The target was a helix-turn-helix transcriptional regulator from Rothia, possibly just one domain of the protein. Its site was a largely helical surface of mixed charged and nonpolar residues, and the binder was a nanobody.

Target sequence: MPRKGTGKANRFSELLNEEIKVLMTRQSQTLVSMEEQTGISRNRLSKSVYNSESPLNTNELDQLCKALGAKPSEVVRRAERALQYESFALAAYRSDEPKGADEIFE

Starting nanobody: EVQLVESGGGLVQAGGSLRLSCAASGSISPIYGEGWYRQAPGKQRVVVASIFTGDRTIYSNSVKGRFTISRDNAKNTVYLQMNSLKPEDTAVYYCWLLDFDENSYWGQGTQVTVSS

Computed backbone of the complex, before any changes:
């Protein structure tokens, strides 16, 4: 198994973790309730979803999405959109309006 | 719905400082990012500074080292500390907010005028 997949979360993985965190927050899910539904330990959830110290792996993403009633494809799409916002802001300091936000969400 | 209210603009001498505030109110979804843009007369609106989830900050090269963006989550307020102001910083400054529901919001803008 590639060792790189277990290292610190890159920016995309941080954003993916944040999307899961947002879903948990909206549903008033606790670390305890998510552990019960998914089998992912509270410590693991804290290190990934809340603190982004490491990326979620594919199995974990699947289990979390099922528990949250979310499609993995939509979670990934949202993380990609968020990354596009950041990339636009980094690349285009000349925007005549917050086009990054509008262009991405149009 | 979210409302953004800027404050702290005004007239200041070159070399001076201002602190802009942008308070968010209303039914606020989790915030993905916030920031400041500015528009000088006859020019395009451009990025000044942004702060994204995970405390990732981005500054335009023209303000790096002089301006600092920060956030007070308890007050749902983002700040722009503007030091060593130059006449070139004269502009209307707009705050901006993007939430995780892909909604974006703008403030009405606050005038900053830096006299030489």
């Amino acid at each position: 198994m590639p060792r790189k997949g277990t290292g610190k979360a890159n920016r995309f993985s941080e954003l993916l973790n944040e999307e899961i965190k947002v879903l948990m927050t909206r549903q008033s899910q606790t670390l305890v309730s998510m552990e019960e539904q998914t089998g992912i330990s509270r410590n693991r959830l804290s290190k990934s979803v809340y603190n982004s110290e490491s990326p979620l792996n594919t199995n974990e993403l699947d289990q979390l999405c099922k528990a949250l009633g979310a499609k993995p494809s939509e979670v990934v799409r949202r993380a990609e959109r968020a990354l596009q916002y950041e990339s636009f802001a980094l690349a285009a300091y000349r925007s005549d309006e917050p086009k990054g936000a509008d262009e991405i969400f149009e | 719905e979210v409302q953004l209210v800027e404050s702290g603009g005004g007239l200041v001498q070159a070399g001076g400082s201002l602190r802009l505030s942008c308070a968010a109110s209303g039914s606020i979804s989790p915030i993905y990012g916030e920031g400041w843009y500015r528009q000088a007369p006859g020019k395009q609106r451009v990025v000044v500074a942004s702060i994204f989830t995970g405390d990732r900050t981005i500054y335009s090269n023209s303000v790096k080292g002089r301006f600092t963006i920060s956030r007070d989550n308890a007050k749902n307020t983002v700040y722009l500390q503007m030091n060593s102001l130059k006449p070139e910083d004269t502009a209307v400054y707009y705050c901006w907010l993007l939430d995780f529901d892909e909604n974006s919001y703008w403030g009405q803008g606050t005038q900053v005028t830096v006299s030489s």

Every structure and outcome here was computed, not measured, so statements about binding are predictions from a modelled interface. Numbering runs sequentially along each chain rather than by an antibody scheme. All changes were in the nanobody, and each mutant was built on and compared with the current lead, initially the starting design.

The first mutant was Arg56Lys/Phe100Tyr/Asp101Tyr. In CDR2, Arg56 lay against target Arg11 and formed a salt bridge with target Glu86. In CDR3, Phe100 touched target Glu18, Glu19 and Val22, while Asp101 paired with target Arg26. The combination was predicted to be neutral and was not kept. The pose shifted and both salt bridges disappeared, but Tyr100 gained a hydrogen bond to target Glu19, so gains and losses may have cancelled.

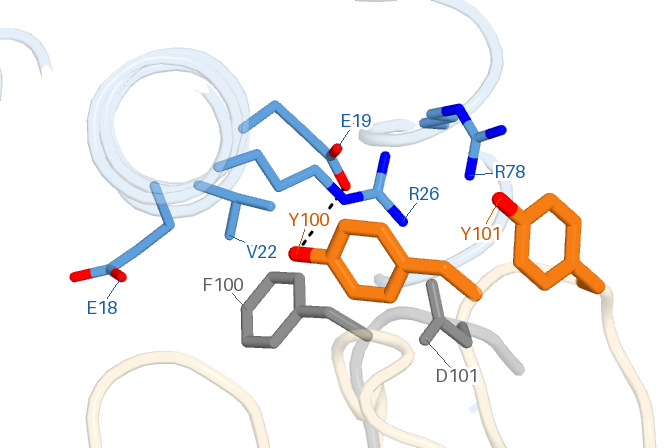
Phe100Tyr and Asp101Tyr near target Glu19, Val22 and Arg26, with old side chains gray, new ones orange and target residues blue. Each close-up shows one of several predicted models, with close polar atoms joined by dashes; the text goes by what most predictions agree on, which may be fewer bonds.

Asp99Leu altered a CDR3 residue with no stable target contact. Computed binding went down, and the mutant could not be placed reliably on the target. Contacts did not explain this; the aspartate may have supported the loop's shape.

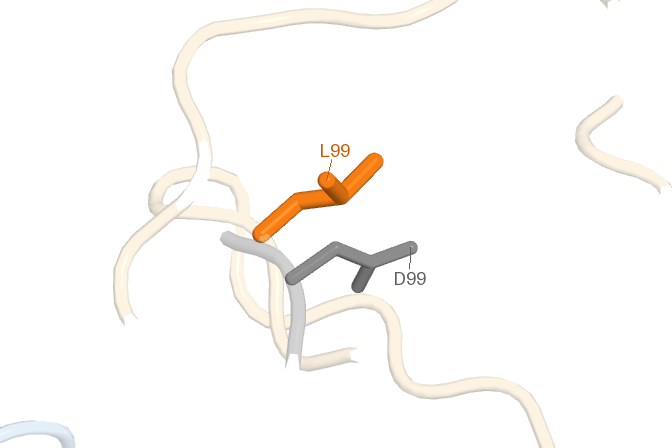
Asp99Leu, with no target residue near enough to be drawn.

Arg56Tyr/Phe100Tyr/Ser104Thr revisited the residues facing target Arg11 and Val22, and added a change at Ser104, which had no lasting contact. It was predicted to be beneficial and became the current lead. Tyr56 lay against target Arg11 and Glu86, Tyr100 kept the Val22 contact and a backbone hydrogen bond to target Arg78, and Thr104 reached target Phe105. Removing a positive charge beside Arg11 plausibly helped, though the changes could not be credited separately.

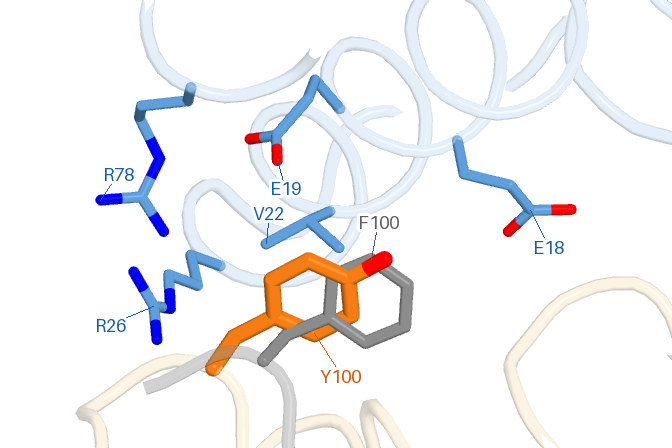
Phe100Tyr among target Glu18, Glu19, Val22, Arg26 and Arg78.

Tyr32Phe removed the hydroxyl from a CDR1 residue that hydrogen-bonded to target Glu86 and the backbone of target Ala82. The change was predicted to be deleterious. The ring still touched both residues and also met target Tyr85, but the hydrogen bonds were gone, suggesting that the hydroxyl mattered.

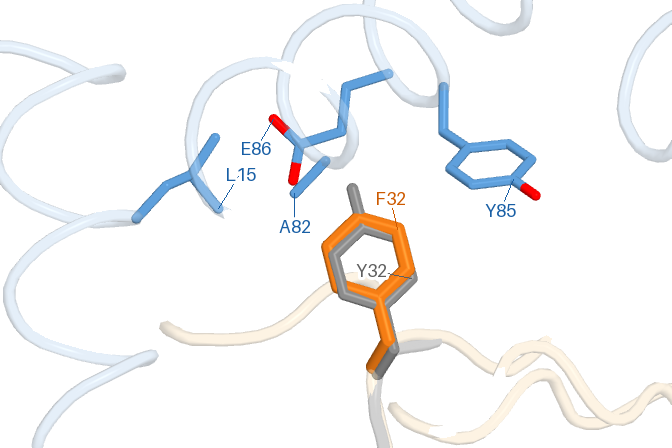
Tyr32Phe beside target Ala82, Tyr85 and Glu86.

Phe52Leu replaced a CDR2 ring that rested on target Glu86. Computed binding fell sharply, and no reliable pose emerged. Leucine is also hydrophobic, so the size or flatness of the ring was probably what this spot needed.

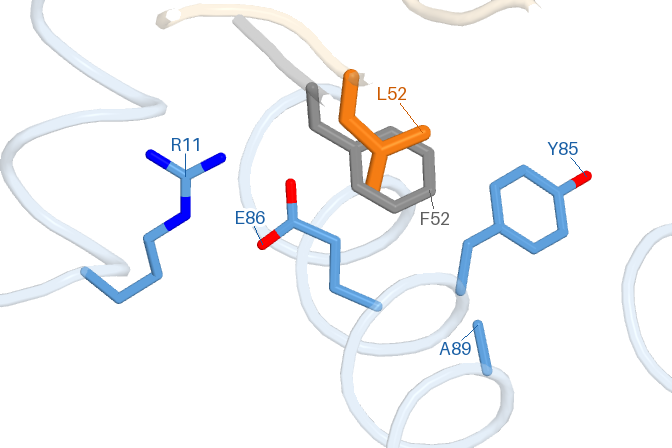
Phe52Leu near target Tyr85, Glu86 and Ala89.

Tyr100Ile put a branched aliphatic side chain where tyrosine touched target Val22 and bonded through its backbone to target Arg78. Computed binding went down. Both contacts survived, but binder Tyr32 lost its hydrogen bonds to target Ala82 and Glu86. An aromatic ring at 100 may have helped seat the neighbouring loop.

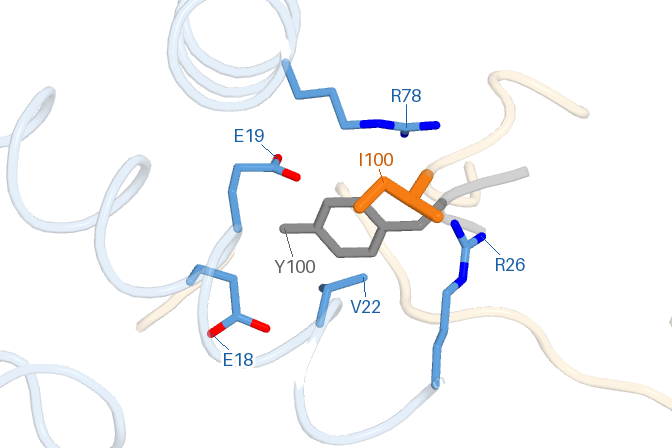
Tyr100Ile facing target Glu19, Val22 and Arg78.

Gly54Met/Ile58Asn/Tyr59Trp changed CDR2 in several places. Gly54 only grazed target Arg11 and Glu14, Ile58 sat against target Ala89, Leu90 and Tyr93, and Tyr59 skimmed that same Tyr93. The mutant was predicted to be strongly deleterious and had no dependable pose. Putting polar asparagine on a hydrophobic patch was a likely cause, although it was not tested alone.

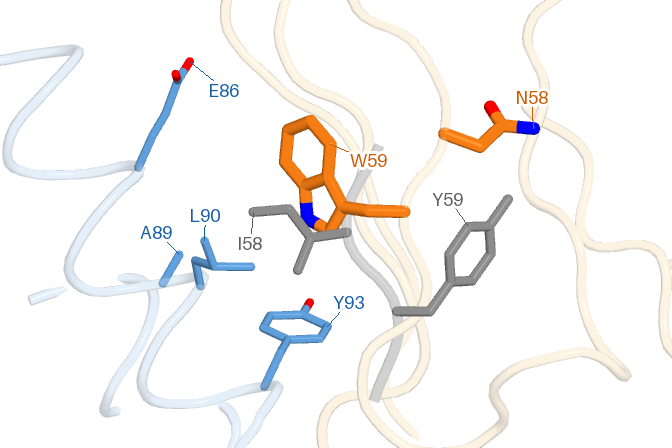
Ile58Asn and Tyr59Trp laid onto the earlier design's pose, near target Ala89, Leu90 and Tyr93.

Phe52Leu/Tyr56Glu/Tyr59Leu replaced both rings touching target Glu86, along with the tyrosine at the edge of target Tyr93. Computed binding dropped steeply, and the model found no convincing placement. Phe52Leu had done as much by itself, so little could be inferred about the other changes.

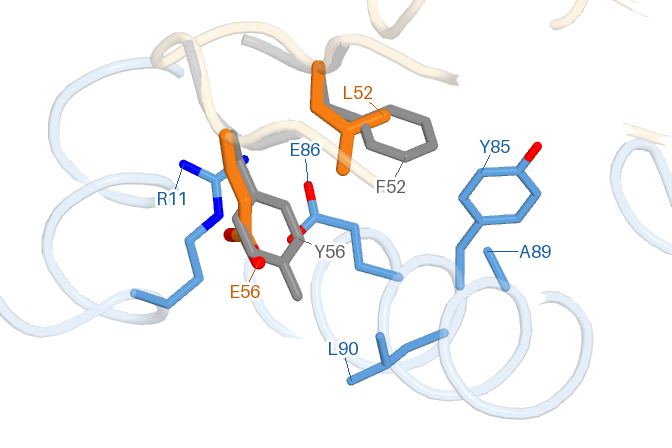
Phe52Leu and Tyr56Glu laid onto the earlier design's pose, near target Arg11, Glu86 and Ala89.

Gly54Leu added a side chain where glycine had hardly reached target Arg11 and Glu14. Computed binding went up, and this mutant became the current lead. Leu54 lay against target Glu14 and Glu18, and framework Val46 picked up target Pro98. Leucine probably filled unused space along the helix. This also suggested that bulk at 54 was not what had undermined the methionine-containing mutant.

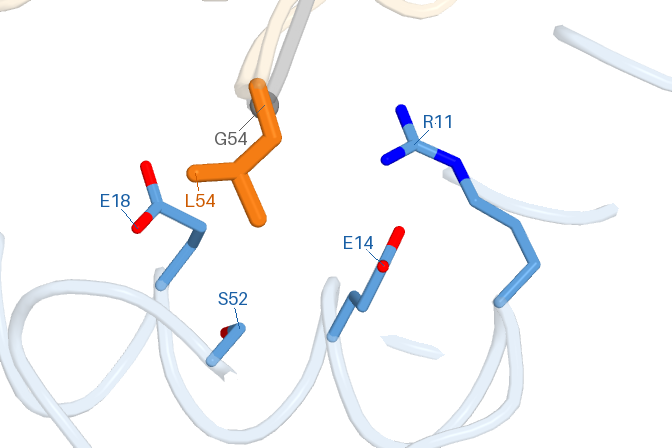
Gly54Leu beside target Arg11, Glu14, Glu18 and Ser52.

Leu54Arg/Leu98His changed that new leucine, which touched target Glu14 and Glu18, and a CDR3 leucine that by now had no consistent contact. The pair was predicted to be beneficial and was carried forward as the current lead. Arg54 kept those contacts, added target Asn17, formed a salt bridge with Glu18, and hydrogen-bonded to target Ser52 and the backbone of target Val49. His98 met target Phe105. A long, positive side chain seemed well suited to the acidic patch, but the histidine may have shared the credit.

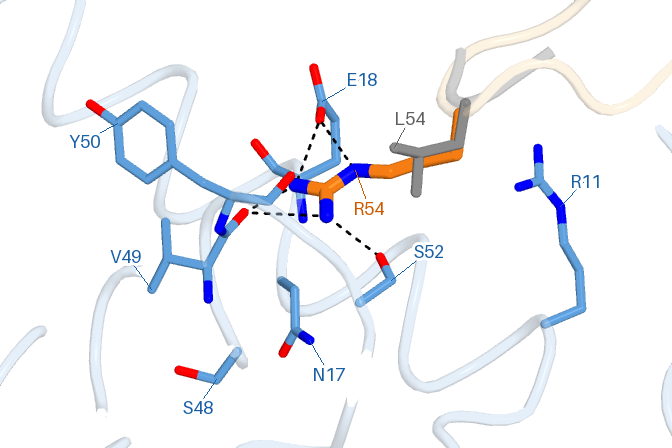
Leu54Arg among target Asn17, Glu18, Val49 and Ser52.

In Phe52Glu/Thr53Ile/Tyr59His, the outgoing Phe52 touched target Glu86, Ala89 and Phe105. Thr53 hydrogen-bonded to target Glu18 and, through its backbone, to target Arg11, while Tyr59 brushed target Tyr93. A large fall in computed binding followed, with no trustworthy pose. Glutamate would have put like charge beside Glu86, and isoleucine lacks threonine's hydroxyl; either could have contributed.

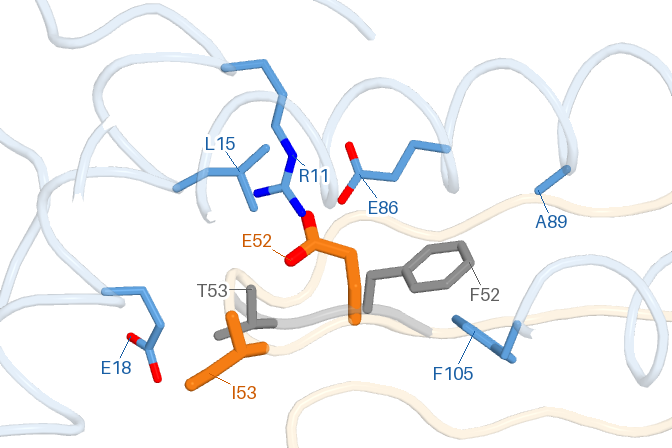
Phe52Glu and Thr53Ile laid onto the earlier design's pose, near target Arg11, Glu18, Glu86 and Phe105.

Tyr56Ala/Tyr59Ser shrank the ring lying on target Arg11 and Glu86 and the one just reaching target Tyr93. This was predicted to be deleterious. Ala56 scarcely reached Arg11, and binder Arg54 lost target Asn17. Ser59 remained as peripheral as the tyrosine had been, so the lost packing at 56 was the likelier cause.

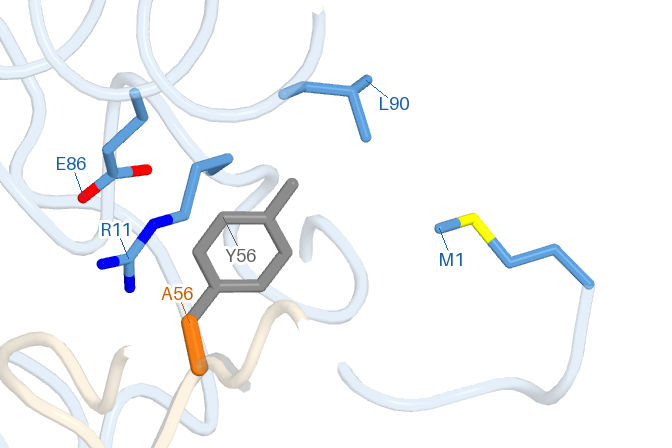
Tyr56Ala near target Arg11, Glu86 and Leu90.

Thr53Gln lengthened the small polar residue bonded to target Glu18 and Arg11. Computed binding went down markedly. The backbone bond to Arg11 remained, but the hydrogen bond to Glu18 was lost. Binder Arg54 also lost its packing against target Asn17 and Glu18 and came near the like charge of target Lys21. The longer side chain apparently disturbed its neighbour as well as its own contact.

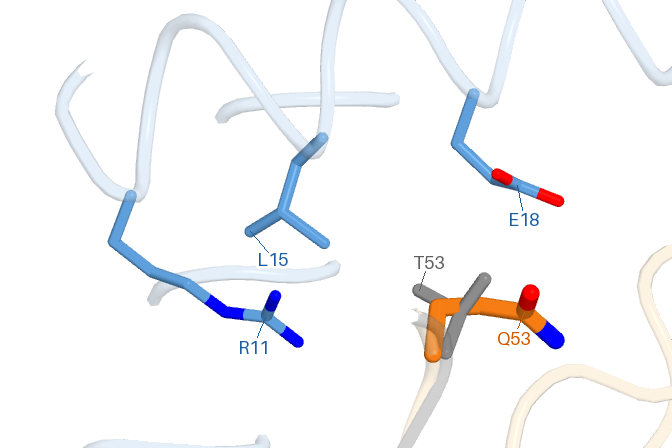
Thr53Gln beside target Arg11, Leu15 and Glu18.

Tyr32Phe/Tyr59Ala/Trp96Phe trimmed the tyrosine bonded to target Ala82 and Glu86, the tyrosine bordering target Tyr93, and a CDR3 tryptophan touching target Ala101 and Phe105. The set was predicted to be deleterious. Phe32 again lacked the hydrogen bonds, and Phe96 retained only Phe105. The result agreed with Tyr32Phe alone, leaving the cost of the other changes uncertain.

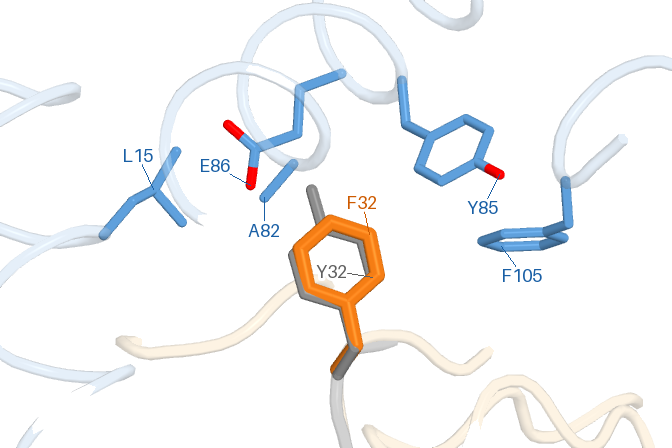
Tyr32Phe among target Ala82, Tyr85, Glu86 and Phe105.

Asp101Trp exchanged the salt-bridge partner of target Arg26 for a large ring. Computed binding went down. Trp101 lay against target Val22 and Arg26, but that packing apparently did not repay the lost charge pair. Tyrosine here had also broken the bridge in a neutral mutant, where accompanying changes may have masked the cost.

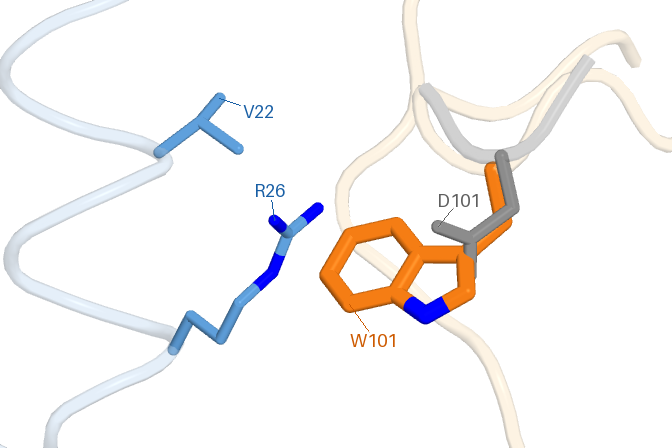
Asp101Trp next to target Val22 and Arg26.

Phe52Asn put a small amide in place of the ring touching target Glu86, Ala89 and Phe105. It was predicted to be highly deleterious, and the complex could not be modelled with confidence. Together with the leucine and glutamate results, this pointed to a need for a broad aromatic side chain.

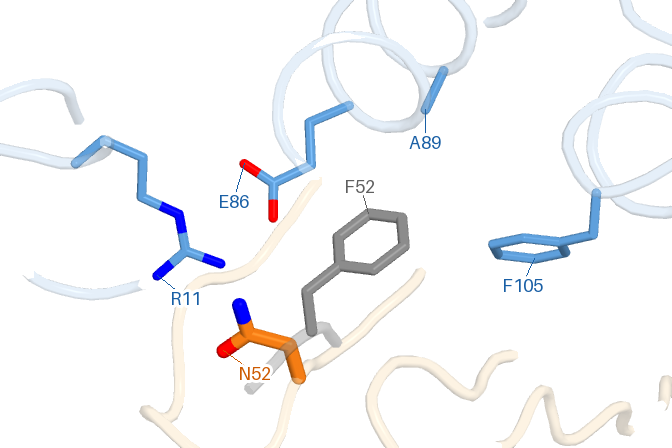
Phe52Asn laid onto the earlier design's pose, near target Glu86, Ala89 and Phe105.

Tyr56Ile/Tyr59Lys again replaced the tyrosine across target Arg11 and Glu86 and the one fringing target Tyr93. Computed binding dropped far, with no credible pose. Branched isoleucine may have fitted poorly where a flat ring had lain, or lysine may have been disruptive; the two effects could not be separated.

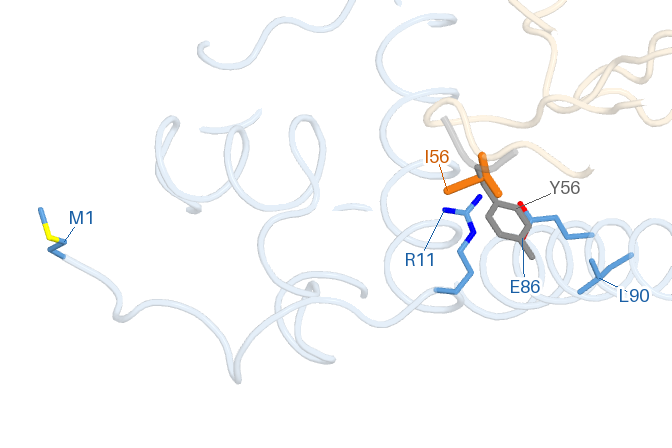
Tyr56Ile near target Arg11, Glu86 and Leu90.

Tyr56Lys placed a positive charge where the ring touched target Arg11 and Glu86. The change was predicted to be deleterious. Lys56 stayed against the similarly charged Arg11 and made no contact with Glu86. As the only isolated change at this position, it supported the inference that a neutral ring suited the spot better than a cation.

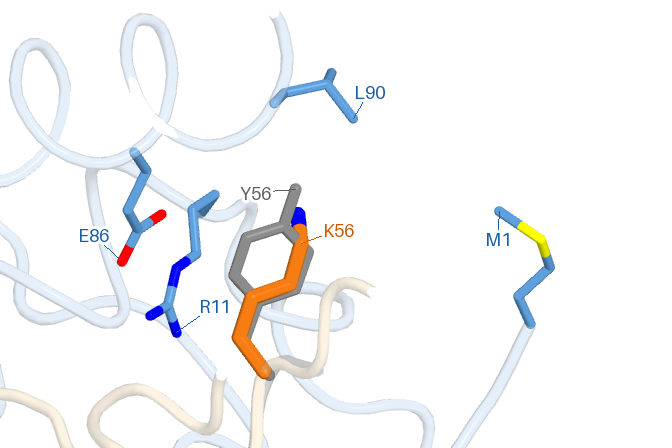
Tyr56Lys near target Arg11, Glu86 and Leu90.

The best design overall was the lead produced by Leu54Arg/Leu98His. Relative to the start it carried Gly54Arg/Arg56Tyr/Leu98His/Phe100Tyr/Ser104Thr, with a confidently modelled interface and far better predicted binding.

Final nanobody: EVQLVESGGGLVQAGGSLRLSCAASGSISPIYGEGWYRQAPGKQRVVVASIFTRDYTIYSNSVKGRFTISRDNAKNTVYLQMNSLKPEDTAVYYCWLHDYDENTYWGQGTQVTVSS

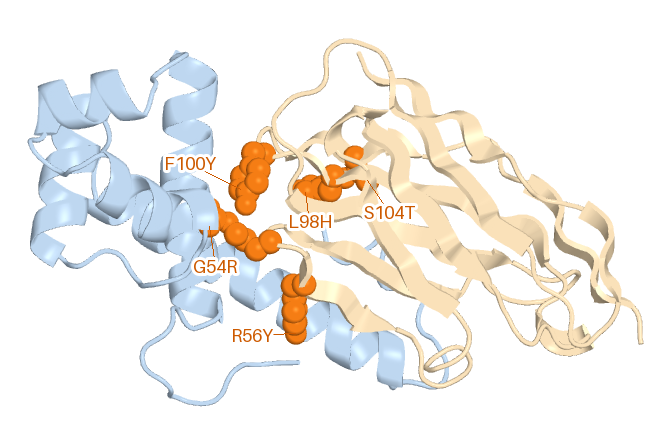
The whole final complex, with the target pale blue, the binder pale orange and the side chains that differ from the start as orange spheres.

The predictions favored an interface centred on CDR2, with aromatic residues gathered around target Glu86: phenylalanine at binder position 52, tyrosine at 56, and tyrosine at 32 with its hydrogen-bonding hydroxyl. Facing target Glu18, they favored a small threonine at 53 and a substantial side chain at 54, where leucine improved on glycine and arginine, introduced with His98, did best. In CDR3 they favored an aromatic residue at 100 over target Val22, an aspartate at 101 opposite target Arg26, and keeping Asp99 despite its lack of contacts. Hydrophobic Ile58 against target Ala89, Leu90 and Tyr93 also looked worth retaining, though it was never changed alone. Framework contacts with target Tyr93 and Asp102, and Trp96 and His98 on target Phe105, extended the modelled interface.

The predictions disfavored losing the ring at 52 or the hydroxyl at 32, lengthening 53, putting a positive charge or a tiny side chain at 56, and trading the salt bridge at 101 for bulk. Position 59 remained unresolved, since every mutant that altered it fared worse but also changed a closer contact.